Side-chain swaps in a minibinder against the Doc toxin

The starting design is a helical minibinder of 83 residues, and its target is the bacterial toxin Doc, or death on curing protein.

Target sequence: MSRPLVVRPEAESDSAEARDWYERQRPGLGGEFLTAVEDAFELIKASPEAYAVVYRDVRRVGLRRYPYIAYYRTTTDAVEVLAVLHASRDPRVWRSRA

Starting design: MSAELFMFLLNIETIQRAVKNGEIKDAKKFLLRVVKRPSESEEDKKFNKKIYEEFKDTDSKEVLEKYLKEYLEVVEEEVKKEQ

Every structure and binding effect here is computed rather than measured. Residues belong to the binder unless they are marked as Doc's.

At the binder's N-terminus, M1 and A3 form backbone hydrogen bonds with Doc's strand residues V7 and L5. Helix 1 lays F6, M7 and L10 against the target, while N11, T14 and R17 make polar contacts with Doc's E38, R19 and D20, respectively. From helix 2, F30 covers Doc's G28 and G31, and K29 and R33 pair with Doc's E32. Each round makes one swap in the incumbent, the best design so far.

Round 1. Is the A3->P variant a poorer binder of Doc than the starting design?

Prediction: Yes, far poorer. In helix 1, A3 nestles against Doc's L5 and F41 and shares a backbone hydrogen bond with that leucine. With proline, no reliable binding pose emerges. Proline has no amide hydrogen and restricts the backbone, which probably disrupts the pairing.

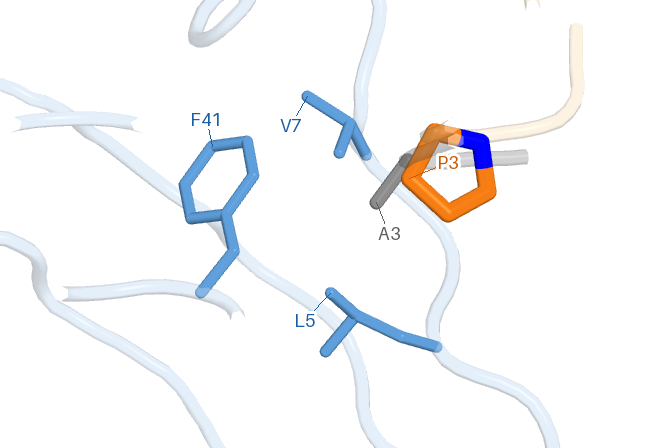
A3->P beside Doc's L5, V7 and F41, with the old side chain gray, the new one orange and target residues blue. These views use one predicted model apiece and draw its polar contacts as dashes; only those that persist from model to model count as bonds in the text.

Round 2. Weaker or stronger: the binder with E13->W?

Prediction: Weaker. E13, in helix 1, only grazes Doc's R19. Tryptophan finds no lasting partner, and L10 loses its own contact with that arginine. A negative charge near Doc's R19 may be useful even without close contact.

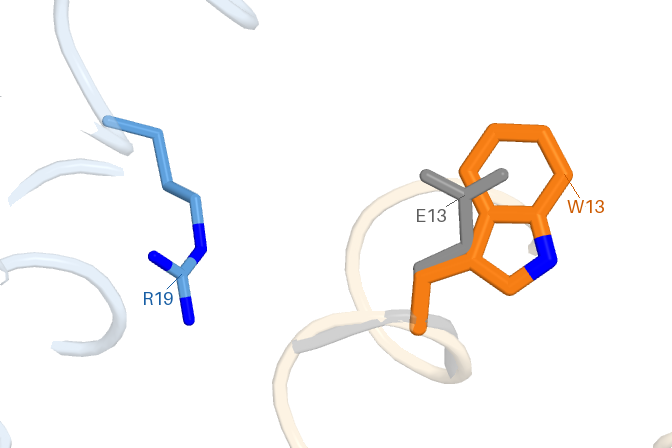
E13->W beside Doc's R19.

Round 3. In terms of binding, is F55->V an improvement on the incumbent or a regression?

Prediction: An improvement, and this variant becomes the incumbent. Position 55 lies in helix 3, where neither side chain engages Doc. The only new contact brings the binder's E23 near the like-charged E23 of Doc, so the contacts do not explain the gain.

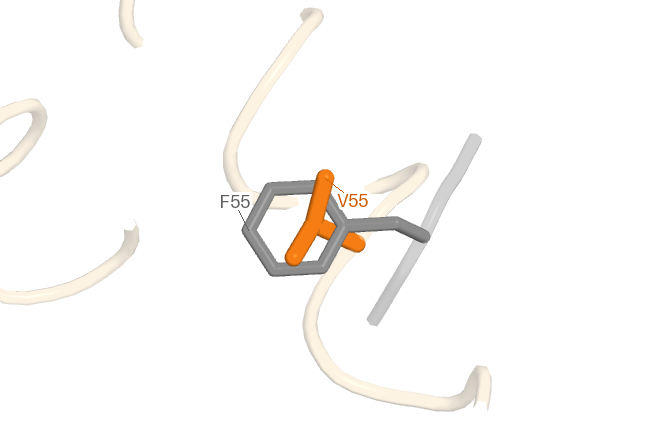
F55->V, with no Doc residue close enough to draw.

Round 4. Is the F6->N variant a poorer binder than the incumbent?

Prediction: Yes, much poorer. The ring of F6, in helix 1, rests against Doc's V7, E12 and S15, whereas the asparagine variant cannot be placed on Doc with confidence. A small polar amide probably cannot replace the ring's nonpolar surface.

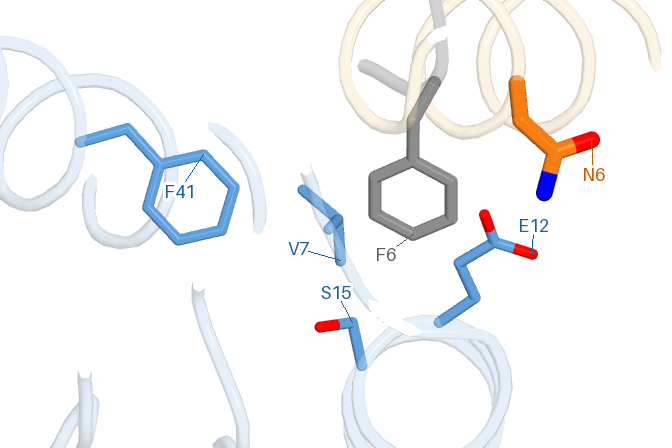
F6->N, overlaid on the incumbent's pose, with Doc's V7, E12, S15 and F41.

Round 5. Weaker or stronger: the binder with F6->R?

Prediction: Far weaker. Arginine might in principle pair with Doc's E12, yet the modelled complex again has no dependable arrangement. Together with the asparagine result, this suggests that the patch around Doc's V7 needs hydrophobic cover.

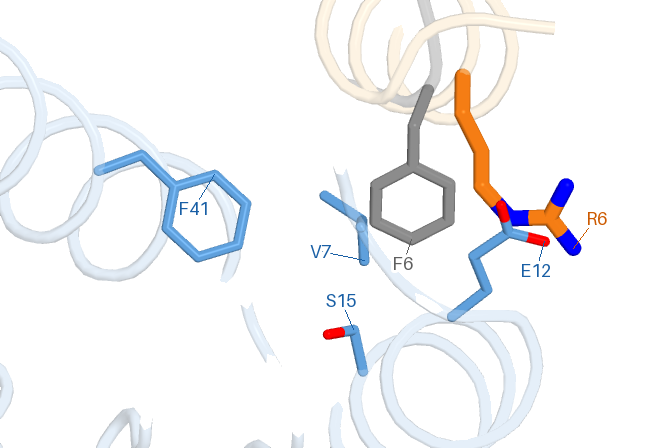
F6->R, overlaid on the incumbent's pose, with Doc's V7, E12, S15 and F41.

Round 6. Is A3->L an improvement or a regression in binding?

Prediction: A large regression. Leucine keeps alanine's backbone bond and its contacts with Doc's L5 and F41, but the neighbors change. Although F6 gains Doc's F41 and L10 a backbone bond to Doc's R19, M7 loses Doc's V37 and F41, and N11 loses its bond to Doc's E38. The added bulk seems to unseat helix 1.

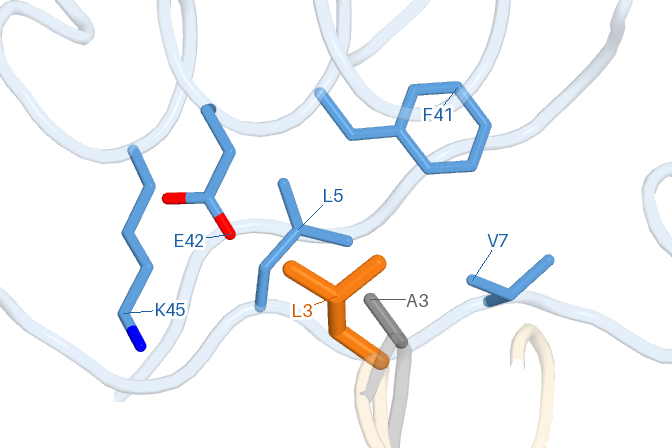
A3->L among Doc's L5, V7, F41, E42 and K45.

Round 7. Is the R17->K variant a poorer binder than the incumbent?

Prediction: No, a roughly equivalent one, and R17 stays. Either residue reaches from helix 1 to form a salt bridge with Doc's D20 while lying near Doc's positive R19. The charge appears to matter more than the group carrying it.

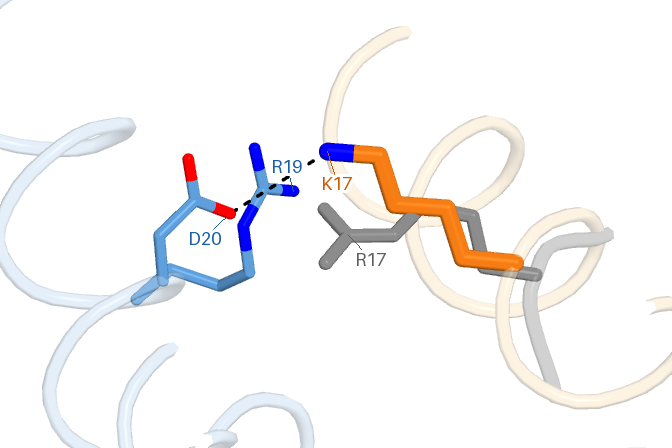
R17->K beside Doc's R19 and D20.

Round 8. Weaker or stronger: the binder with L10->R?

Prediction: Much weaker. L10 sits midway along helix 1, enclosed by Doc's S15, A16, R19 and L34. The arginine variant yields no trustworthy pose, plausibly because it forces a charge into a packed site next to another positive residue.

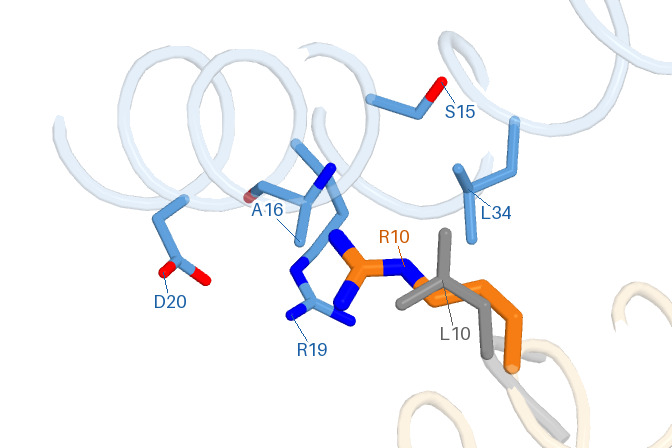
L10->R, overlaid on the incumbent's pose, with Doc's S15, A16, R19, D20 and L34.

Round 9. For binding, is N11->D an improvement or a regression?

Prediction: A severe regression. N11, in helix 1, hydrogen-bonds to Doc's E38. Aspartate has nearly the same shape but lacks the amide donor and sets one negative charge against another, the likely cause of the drop. The salt bridge from R33 to Doc's E32 also disappears.

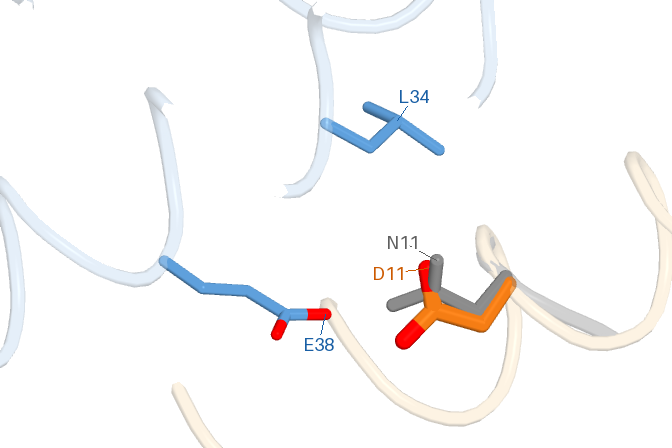
N11->D beside Doc's L34 and E38.

Round 10. Does F6->L make a poorer binder than the incumbent?

Prediction: No, a comparable one, and F6 stays. Leucine still meets Doc's V7 and E12, though it gives up Doc's S15, and L10 adds a backbone hydrogen bond to Doc's R19. Set beside asparagine and arginine, this implies that position 6 needs a hydrophobic group but can do without a ring.

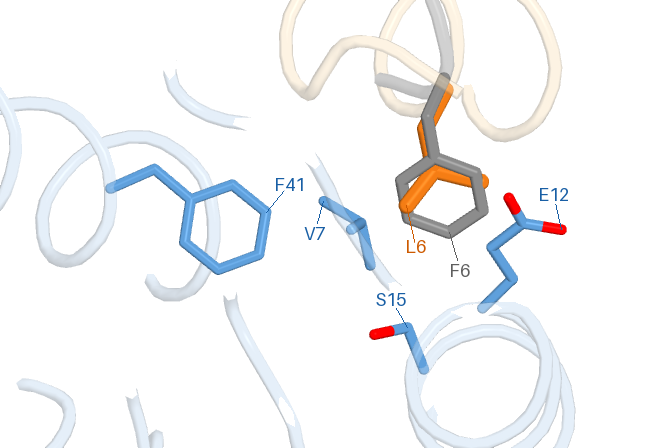
F6->L among Doc's V7, E12, S15 and F41.

Round 11. Weaker or stronger: the binder with R17->E?

Prediction: Weaker by a wide margin. The salt bridge to Doc's D20 vanishes, glutamate finds no other partner, and R33 loses its bridge to Doc's E32. Since lysine is tolerated here, the reversed charge is the probable cause.

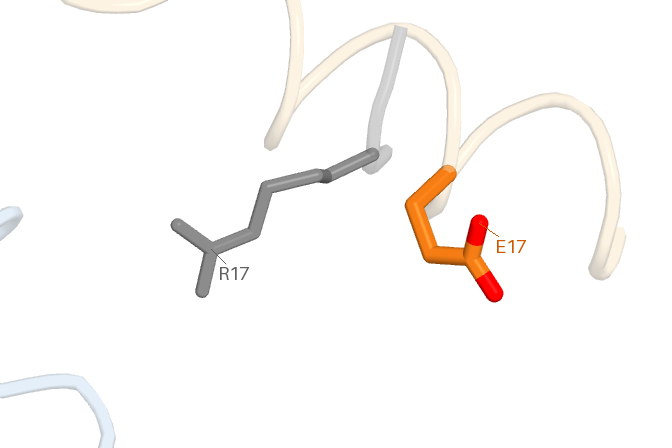
R17->E, with the earlier binder laid onto the new pose and no Doc residue close enough to draw.

Round 12. Does T14->N bring an improvement or a regression in binding?

Prediction: A regression. T14, in helix 1, leans on Doc's R19 and hydrogen-bonds to it. Asparagine merely brushes Doc's R19, E23, G30, G31 and L34. L10 picks up a backbone bond to the arginine, but this apparently does not make up for threonine's closer fit.

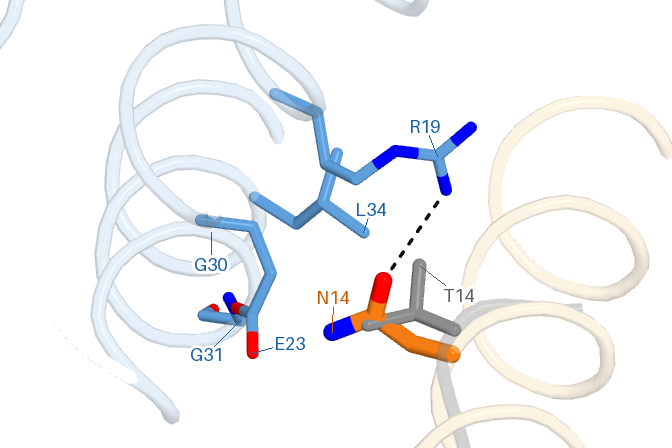
T14->N among Doc's R19, E23, G30, G31 and L34.

Round 13. Is the K29->R variant a poorer binder than the incumbent?

Prediction: No, about equivalent, and K29 stays. Arginine preserves the salt bridge from helix 2 to Doc's E32, so either positive side chain seems to serve.

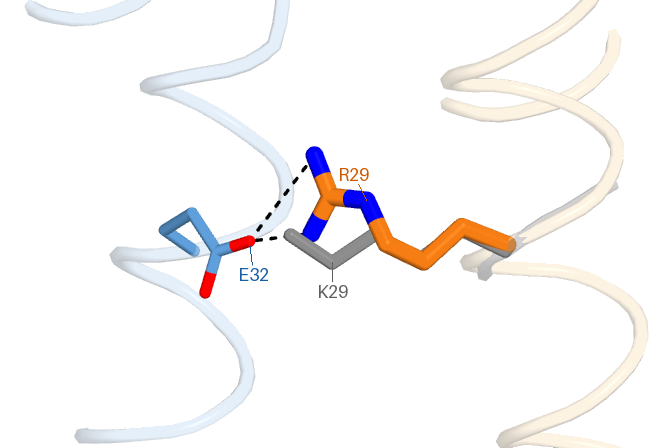
K29->R beside Doc's E32.

Round 14. Weaker or stronger: the binder with K29->Y?

Prediction: Weaker. Tyrosine gives up the salt bridge and settles on nothing else, while F30 and R33 also lose their hold on Doc's E32. A positive charge at position 29 may help keep this stretch of helix 2 in place.

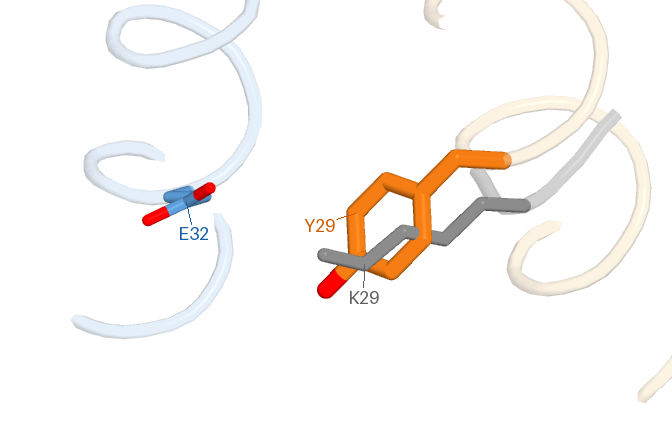
K29->Y beside Doc's E32.

Round 15. In terms of binding, is D26->I an improvement or a regression?

Prediction: An improvement, so I26 joins V55 in the incumbent. In helix 2, D26 only skims Doc's loop residues P27 and G28, while isoleucine lies firmly against both. A proline ring and a glycine offer no charge to pair with, so they plausibly suit a nonpolar partner. L10 also gains a backbone bond to Doc's R19.

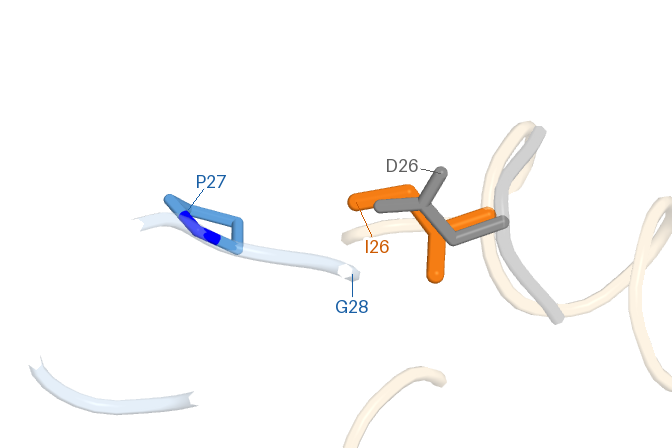
D26->I beside Doc's P27 and G28.

Round 16. Is the F8->K variant a poorer binder than the incumbent?

Prediction: No, a better one, and K8 is carried forward. Neither residue at this helix 1 position makes sustained contact with Doc. Elsewhere, T14 settles against Doc's R19 and R37 against Doc's E38, while M1 stops resting on Doc's E12. The benefit looks indirect: lysine may suit an exposed position or Doc's acidic face, but the contacts leave the reason open.

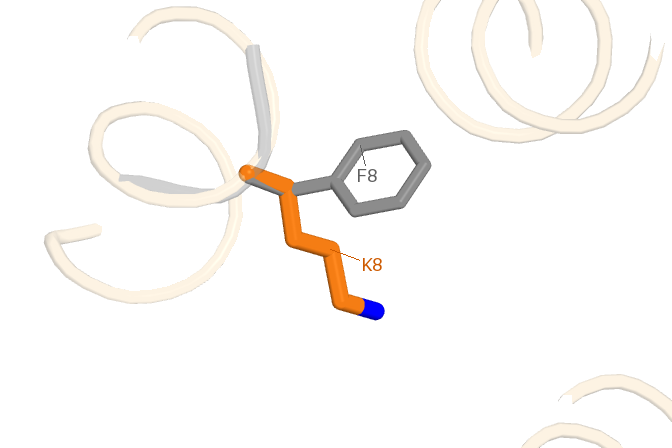
F8->K, with no Doc residue close enough to draw.

Round 17. Weaker or stronger: the binder with A18->Y?

Prediction: Neither, and A18 stays. Alanine, in helix 1, does not engage Doc. Tyrosine reaches Doc's E23 and G28 and hydrogen-bonds to that glutamate and to the backbone of Doc's G31. M1, F6 and T14 add contacts too, but L10 and T14 no longer press against Doc's R19, and the binder's E23 leaves Doc's P27. The gains and losses appear to cancel.

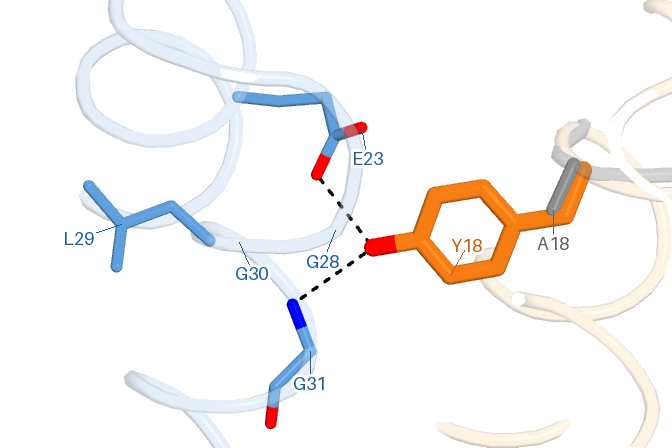
A18->Y among Doc's E23, G28, L29, G30 and G31.

Round 18. Is E23->Q an improvement in binding over the incumbent, or a regression?

Prediction: Neither; it performs on par and is not kept. The binder's E23, in a loop, rests on Doc's P27 but lies near Doc's own E23. Glutamine removes the like-charge pairing yet touches both residues only lightly, so relief from repulsion may be offset by looser packing.

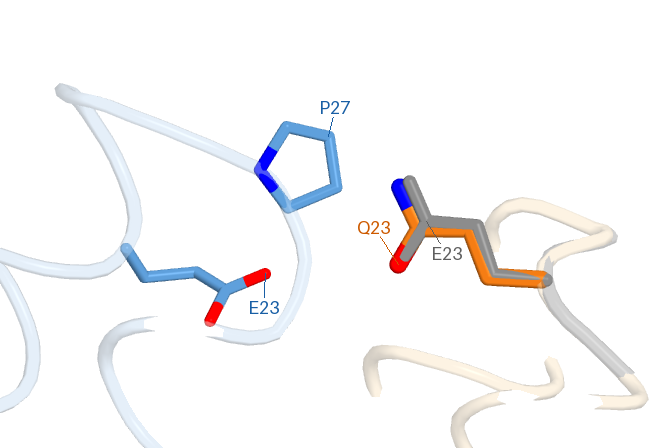
The binder's E23->Q beside Doc's E23 and P27.

The best design overall carries F55->V, D26->I and F8->K. It is predicted to bind far better than the starting design, and its interface is modelled with confidence.

Final design: MSAELFMKLLNIETIQRAVKNGEIKIAKKFLLRVVKRPSESEEDKKFNKKIYEEVKDTDSKEVLEKYLKEYLEVVEEEVKKEQ

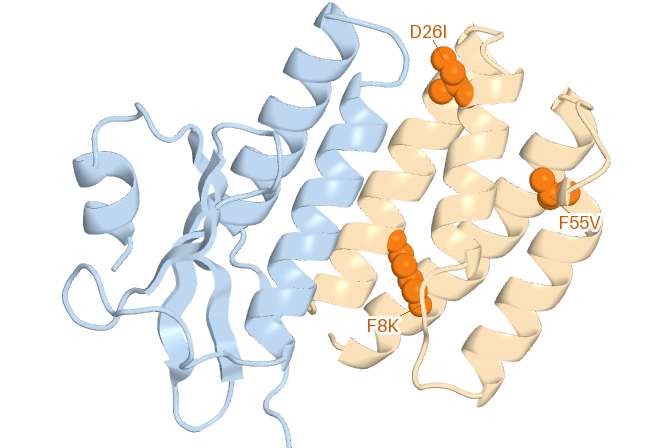
The final complex, with Doc pale blue, the binder pale orange and the side chains that differ from the start as orange spheres.

Against Doc, the predictions favor a binder whose N-terminus pairs with the target's strand at L5 and V7, with a small residue such as alanine at position 3. Helix 1 supplies the hydrophobic center: phenylalanine or leucine at 6, leucine at 10, and M7, which contacts Doc's L34, V37 and F41 but is never varied. Beside these, the favored polar residues are asparagine at 11 for Doc's E38 and threonine at 14 for Doc's R19, an arginine that also forms a salt bridge with E13 in the final model.

Around that center, the predictions favor lysine or arginine at 17 and 29, facing Doc's D20 and E32, with R33 and R37 meeting the same acidic face. They prefer nonpolar isoleucine to aspartate at 26, over Doc's P27 and G28. Away from the interface they favor K8 and V55, for reasons that remain uncertain. The choices to avoid, on these predictions, are proline or extra bulk at 3, a polar or charged group at 6, arginine at 10, an acid at 11 or 17, tryptophan at 13, asparagine at 14, and the loss of positive charge at 29.